Scientist: The target is a bacterial DUF721 domain-containing protein: MPKPTPMKPTPVHKAVEALLRDKKYQKGLRLALIEERWAEIVGEQIAKYAHVQGLEKGRLLIQCDHDVWRATLHHTKPELLGRIEQVVGKGIVKEIFLN

The starting design is a 73-residue minibinder: SRDGREYRKVWRFRHRALMDLYAAAGSIEKSQQVVAKYDRKAKELAGKLESPKRRGQLKEFIDILKKIVAAAA

Co-folded model of the target and the binder:
Amino acid sequence: MPKPTPMKPTPVHKAVEALLRDKKYQKGLRLALIEERWAEIVGEQIAKYAHVQGLEKGRLLIQCDHDVWRATLHHTKPELLGRIEQVVGKGIVKEIFLN
Amino acid sequence: SRDGREYRKVWRFRHRALMDLYAAAGSIEKSQQVVAKYDRKAKELAGKLESPKRRGQLKEFIDILKKIVAAAA
């Protein structure tokens, strides 16, 4: 008895897969996940004064309202990268840029 | 911030719509039903969005879904 053949992708399957693999879609979803859990990543206090700006080529762009929070985040980058990895997966955010 | 919350709402909406459409993609009729469902839901969400940019992103997404299903029909 031949095994059942998997259902062939329809044109709608293929179009949806292309949208899901789109780099702009993936970037938007990853940014939304980071923003949703921002206070968990940087802490409740820092989340009030540091804001995610974007994600470009593995670089997460963060705007800090004050130099003290920028310095604090600078010294904790390894911990931040670890927490971000838990949110969006390995290899997505490779470095943090602090404005 | 309100813009950040609206941004996330639009992206969650798009993700859910794509997942539902993928699940229905074996049937053109079911795909059409999913698009009609999310067209209605997009109008409801658009009424809650303050940003014209976010409303435009939502409309553009729905138009893309309509084109996908129309091309397959």
């Amino acid at each position: 008895m031949p095994k059942p053949t998997p259902m062939k992708p329809t044109p709608v399957h293929k179009a949806v897969e292309a949208l899901l693999r789109d780099k702009k879609y993936q970037k938007g979803l990853r940014l939304a996940l980071i923003e949703e859990r921002w206070a968990e990543i940087v802490g409740e206090q820092i989340a009030k004064y540091a804001h995610v700006q974007g994600l470009e080529k593995g670089r997460l762009l963060i705007q800090c309202d004050h130099d003290v929070w920028r310095a604090t985040l600078h010294h904790t980058k390894p911990e931040l990268l670890g927490r971000i990895e838990q949110v969006v997966g390995k290899g997505i955010v490779k470095e943090i840029f602090l404005n | 911030s309100r813009d950040g919350r609206e941004y996330r709402k639009v992206w969650r909406f798009r993700h859910r719509a794509l997942m539902d459409l993928y699940a229905a993609a074996g049937s053109i009729e079911k795909s059409q039903q999913v698009v009609a469902k999310y067209d209605r839901k997009a109008k409801e969400l658009a009424g809650k969005l303050e940003s014209p940019k976010r409303r435009g992103q939502l409309k553009e997404f729905i138009d893309i879904l309509k084109k996908i299903v129309a091309a397959a029909a």

How does it sit?

Colleague: All structures and binding changes here are computed, not measured. The binder's first helix lies along a helical stretch of the target. Binder Trp11 and His15 meet target Tyr25, while binder Leu18, Leu21 and Tyr22 gather around target Val16. Binder Arg8 forms a salt bridge with target Glu35, and Ile68, from the third helix, rests on target Val12 and Ala15.

Scientist: Binder His15 lies against target Tyr25 and hydrogen-bonds to it. Is the predicted effect of H15N on affinity positive, negative, or null?

Colleague: Negative. The variant has no reliable pose. Asparagine is small and polar, so it may offer too little surface for packing.

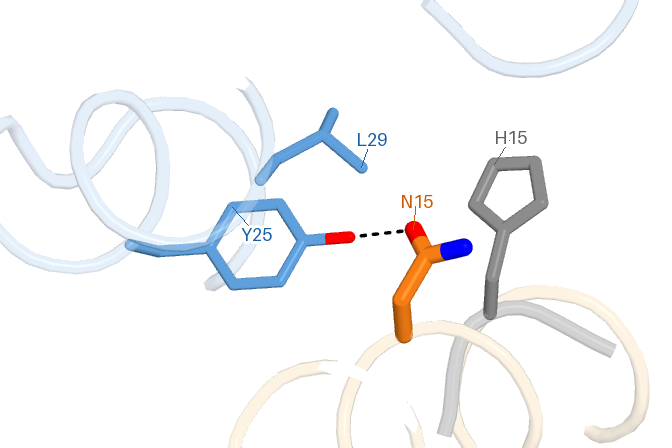
H15N, with the old side chain gray, the new one orange, and target Tyr25 and Leu29 blue. Each close-up shows one of several predicted models, with close polar atoms joined by dashes; the text follows the consensus of the predictions, so the two can differ.

Scientist: Ser31, in the binder's second helix, grazes target Val12. Characterise the modelled effect of S31M on binding.

Colleague: Unfavourable: binding suffers. The binder cannot be placed with confidence, and so faint an original contact hardly explains why.

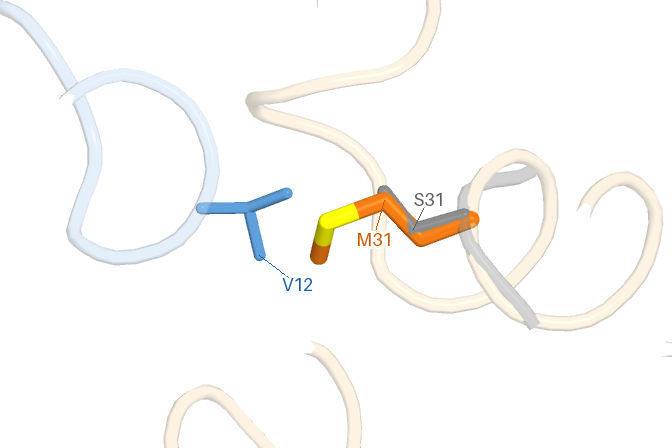
S31M laid onto the earlier design's pose, beside target Val12.

Scientist: Back to binder His15 and its hydrogen bond with target Tyr25. Would H15V be expected to give me a better binder?

Colleague: Yes, and it becomes the incumbent. Valine leaves target Tyr25 for Leu29, Ala32 and Leu33. Covering that nonpolar patch is probably worth more than the hydrogen bond, though contacts also shift elsewhere along the helix.

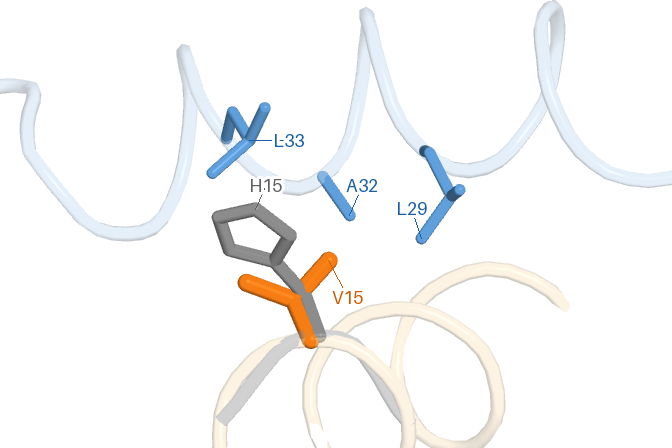
H15V with target Leu29, Ala32 and Leu33, the old binder laid onto the new pose.

Scientist: Binder Ala25, in the first helix, nestles against target Val12 and His13 and makes a backbone hydrogen bond to Thr10. What does A25Y do to predicted affinity?

Colleague: Lowers it sharply, and no dependable pose emerges. The chains approach closely here, likely leaving no room for a ring.

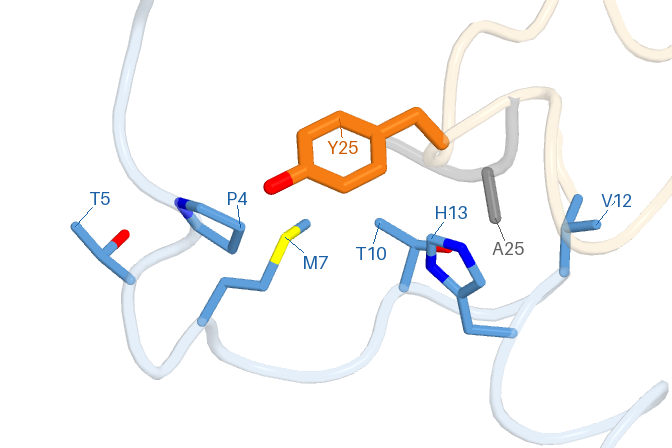
A25Y among target residues including Thr10, Val12 and His13.

Scientist: Glu50, in a binder loop, has no lasting contact with the target. Is the computed effect of E50K positive, negative, or null?

Colleague: Null, so the incumbent stays. Lysine does not engage the target either, which is presumably why reversing the charge matters little.

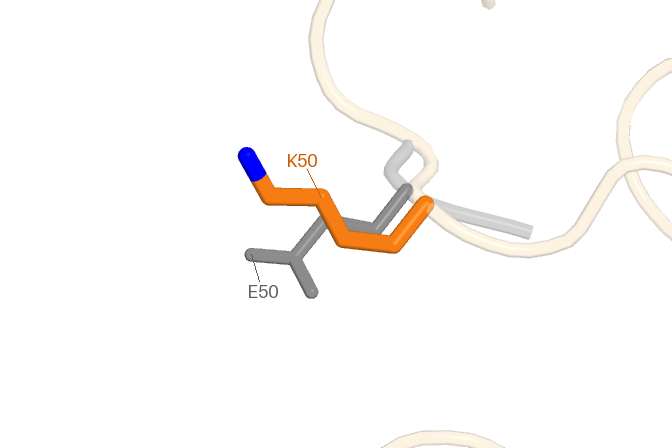
E50K, with no target residue near enough to draw.

Scientist: Binder Trp11 now covers target Tyr25, Gly28 and Leu29. How would you characterise W11F?

Colleague: Very unfavourable: predicted binding suffers badly, and the pose is uncertain. Phenylalanine lacks both the breadth and the polar NH of tryptophan's ring, but the contacts cannot tell us whether either loss is responsible.

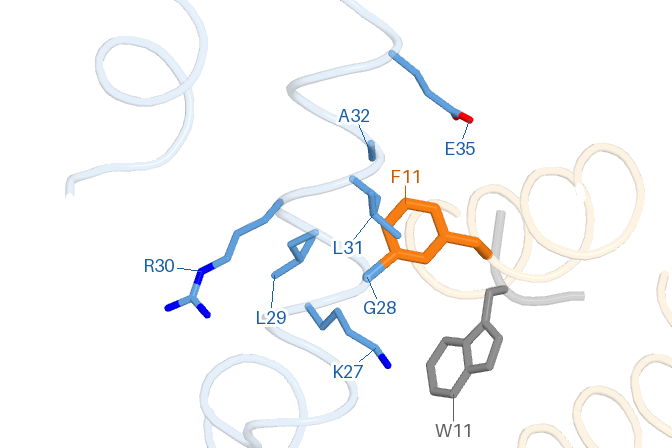
W11F with target residues including Gly28, Leu29 and Ala32.

Scientist: Arg14, on the binder's first helix, only brushes target Tyr25. Would ordering R14I give me a better binder than I have now?

Colleague: Yes, by the prediction, and it joins Val15 in the incumbent. Isoleucine settles against target Tyr25. A compact hydrophobic side chain seems to suit that ring better than a long, flexible, charged one.

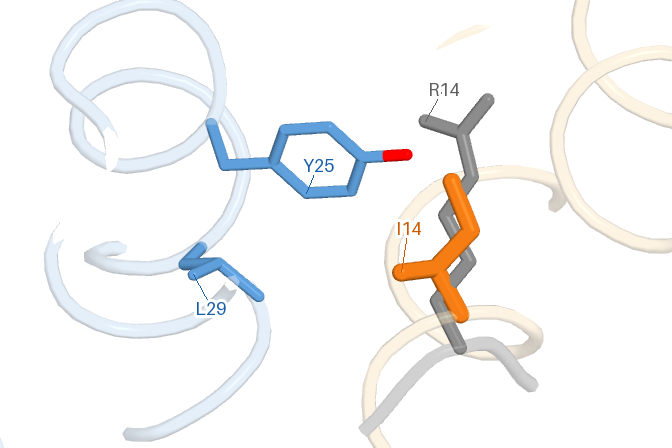
R14I beside target Tyr25 and Leu29.

Scientist: With binder Ile14 resting on target Tyr25, what does I14V do to affinity?

Colleague: Nothing meaningful; predicted affinity holds steady. Valine reaches the same ring, so isoleucine's extra carbon appears dispensable. The incumbent keeps Ile14.

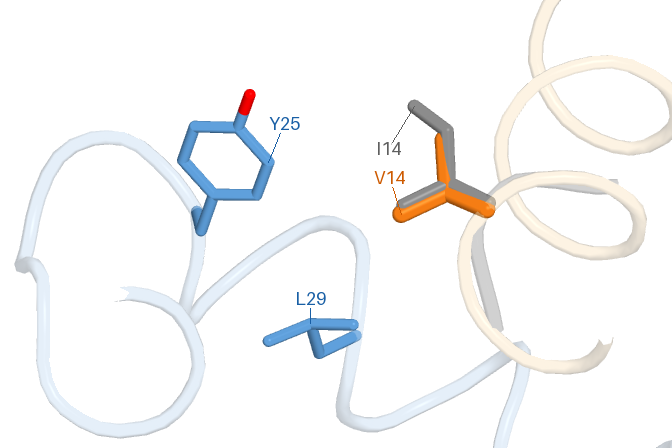
I14V beside target Tyr25 and Leu29.

Scientist: Binder Ala25 still sits by target Thr10, Val12 and His13. Is the predicted effect of A25L positive, negative, or null?

Colleague: Strongly negative. Leucine touches target Val12 and His13, but the backbone hydrogen bond to Thr10 is gone, and binder Tyr22 loses its packing against target Glu17. As with tyrosine, the added bulk probably props the chains apart.

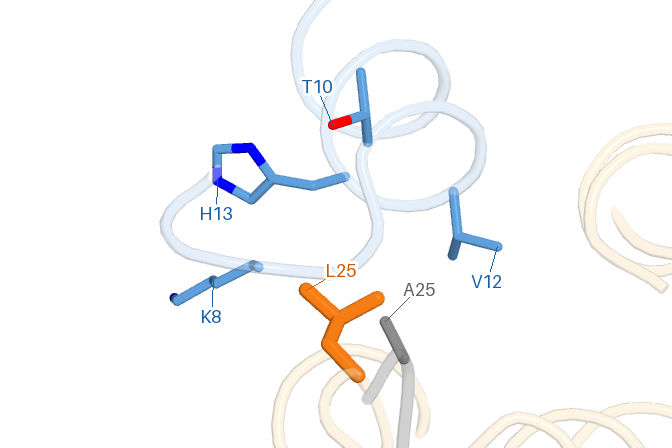
A25L with target Lys8, Thr10, Val12 and His13.

Scientist: Take binder Trp11 again, over target Tyr25, Gly28 and Leu29. Characterise the effect of W11Y.

Colleague: Neutral: modelled binding is essentially unaltered, and Trp11 stays. Tyrosine covers the same residues. Given how phenylalanine fares, a ring bearing a polar group may matter, although no hydrogen bond appears to account for that.

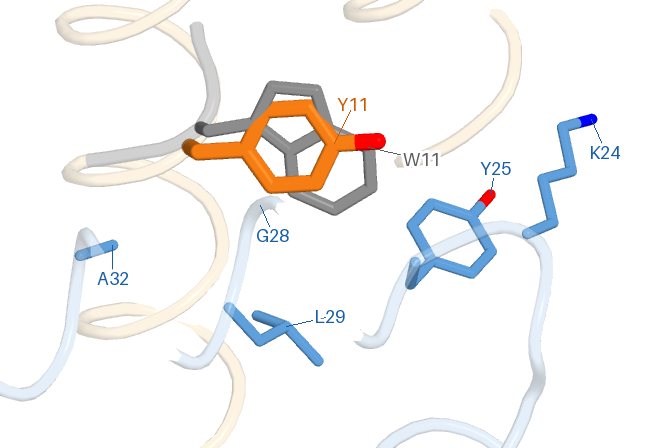
W11Y with target residues including Tyr25, Gly28 and Leu29.

Scientist: Phe61, on the binder's third helix, leans on target Tyr25. Should I expect a better binder from F61Q?

Colleague: No, a worse one is predicted. Glutamine keeps the contact and adds a hydrogen bond to target Tyr25, but binder Ile14 loses its hold on that ring. The new bond may not repay the cost of taking a polar amide out of water.

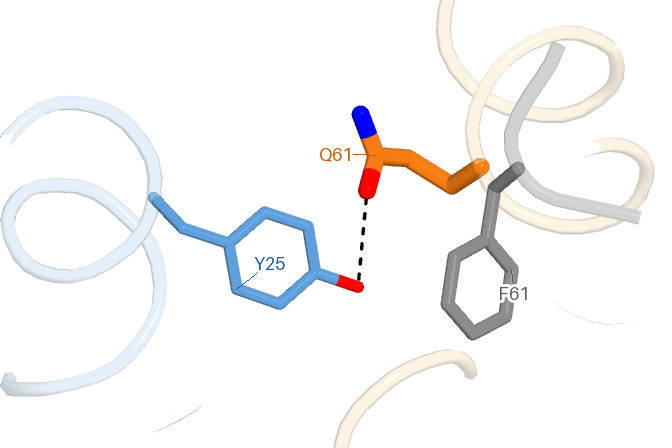
F61Q next to target Tyr25.

Scientist: In the incumbent, binder Val15 touches target Leu29, Ala32, Leu33 and Glu36. What does V15Y do to computed affinity?

Colleague: Raises it greatly, making this variant the incumbent. Tyrosine meets the same residues, and its ring probably covers them more fully. Elsewhere, binder Tyr7, Arg8 and Leu18 gain contacts with target Leu31, Gln53 and Leu19, respectively.

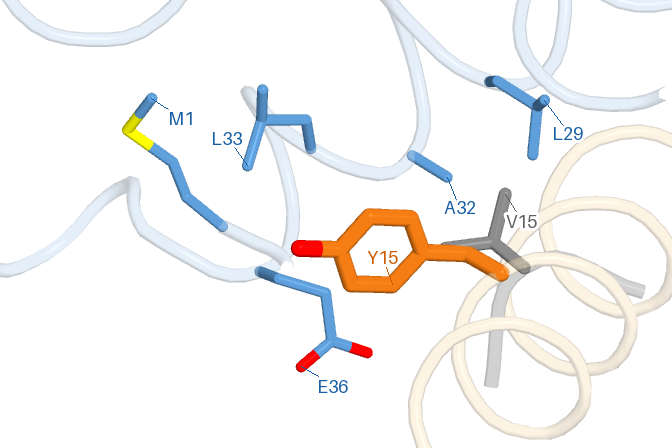
V15Y with target Met1, Leu29, Ala32, Leu33 and Glu36.

Scientist: Met19, in the binder's first helix, lies against target Leu20. Is M19F positive, negative, or null for predicted affinity?

Colleague: Null. Phenylalanine touches target Pro2 instead, perhaps trading one nonpolar contact for another of similar worth. Met19 stays.

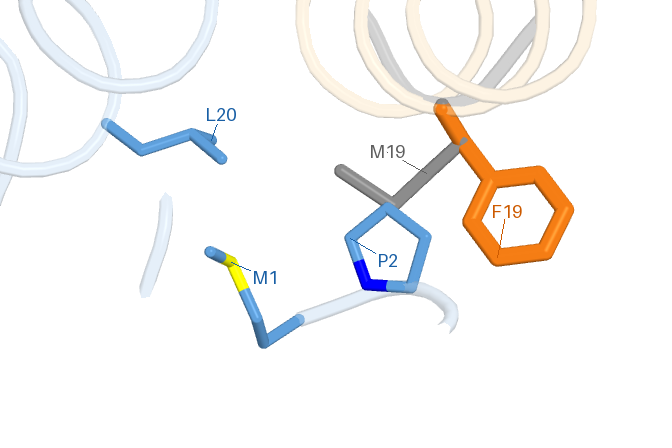
M19F with target Met1, Pro2 and Leu20.

Scientist: Binder Ile64, on the third helix, skims target Leu19 and Tyr25. Characterise the modelled effect of I64V.

Colleague: Neutral: binding is much the same, and Ile64 remains. Valine sits against target Leu19, while binder Leu18 loses touch with target Leu20. These small shifts may cancel.

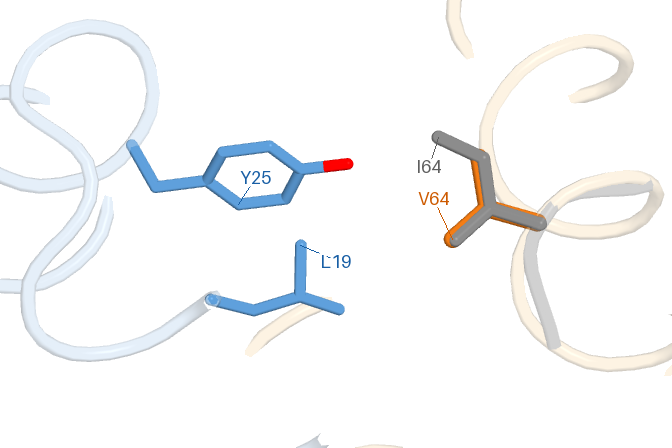
I64V near target Leu19 and Tyr25.

Scientist: Binder Phe61 is still against target Tyr25. Would ordering F61M give me a better binder?

Colleague: No, an equivalent one is predicted, so Phe61 stays. Methionine also lies on target Tyr25. Binder Ile14 loses that contact, while binder Glu60 gains a salt bridge to target Lys24. Since Ile14 lets go with glutamine too, the difference plausibly lies in keeping position 61 nonpolar.

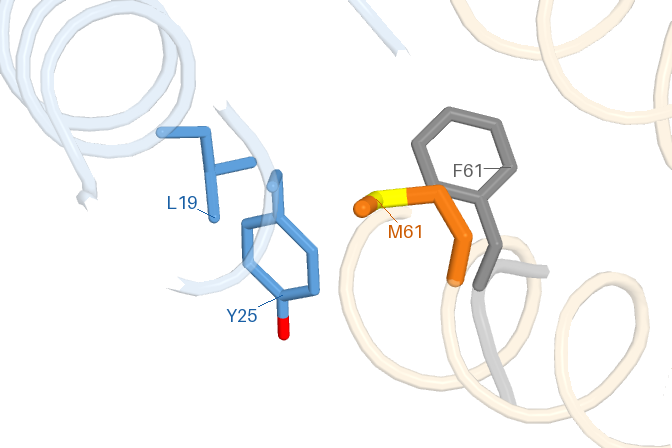
F61M near target Leu19 and Tyr25.

Scientist: Binder Tyr15 spans target Leu29, Ala32, Leu33 and Glu36. What does Y15F do to affinity?

Colleague: Predicted affinity holds steady, and the incumbent keeps Tyr15. Phenylalanine spans the same patch, suggesting that the ring does the work and the hydroxyl adds little.

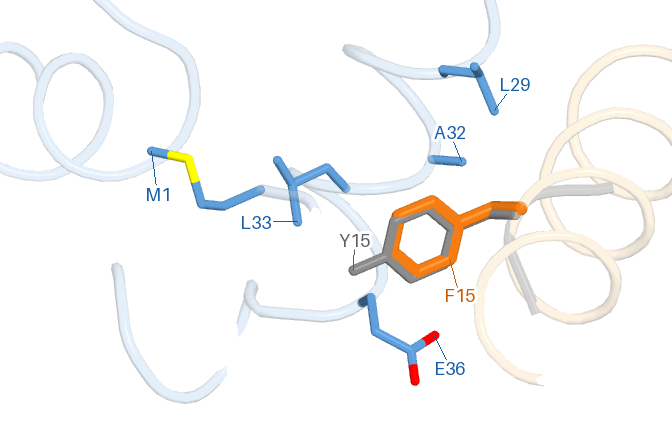
Y15F with target Met1, Leu29, Ala32, Leu33 and Glu36.

Scientist: Binder Trp11 remains over target Tyr25, Gly28 and Leu29. Is the computed effect of W11T positive, negative, or null?

Colleague: Negative, so the mutation is dropped. Threonine reaches only target Gly28, apparently too short to cover its neighbours. Size cannot be the whole story, since phenylalanine suffers more, albeit in an earlier incumbent.

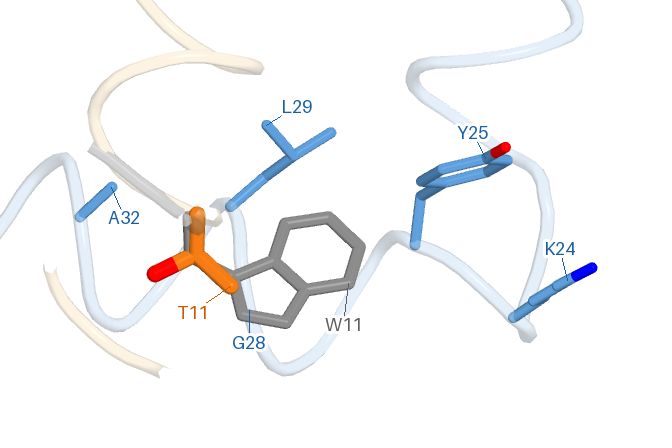
W11T with target residues including Tyr25, Gly28 and Leu29.

Scientist: Which design comes out best overall?

Colleague: The one carrying R14I and H15Y, the latter reached by way of valine. It has a confidently modelled interface and is predicted to bind far better than the start. Its sequence is: SRDGREYRKVWRFIYRALMDLYAAAGSIEKSQQVVAKYDRKAKELAGKLESPKRRGQLKEFIDILKKIVAAAA

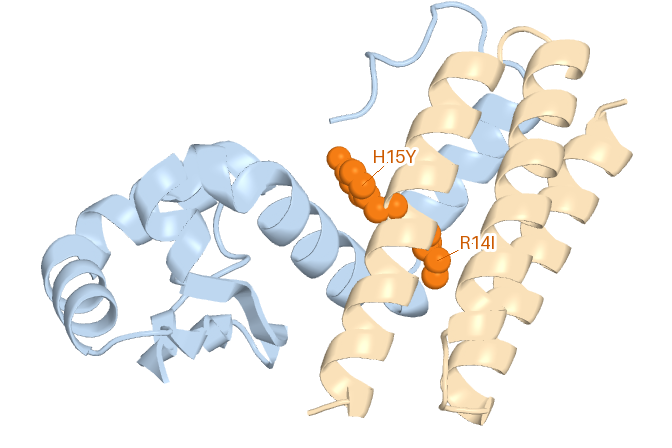
The final complex, with the target pale blue, the binder pale orange, and the R14I and H15Y side chains as orange spheres.

Scientist: So what does this target want from a binder?

Colleague: The predictions favour nonpolar cover on its helical surface. Binder position 15 does best with tyrosine or phenylalanine over target Leu29, Ala32 and Leu33. Around target Tyr25, they favour isoleucine or valine at binder position 14, phenylalanine or methionine at 61, and tryptophan or tyrosine at 11. Position 25 does best kept as alanine, with its backbone close to target Thr10.

Binder Leu18, Leu21, Tyr22 and Ile68 cover the target surface from Val12 to Leu20, and binder Arg8, Arg12 and Arg16 form salt bridges at target Glu35 and Glu36, though no variant tests those positions.

The predictions argue against bulk at binder position 25, asparagine at 15, glutamine at 61, phenylalanine or threonine at 11, and methionine at 31. Near target Tyr25, they favour keeping hydrophobic packing over trading it for a hydrogen bond.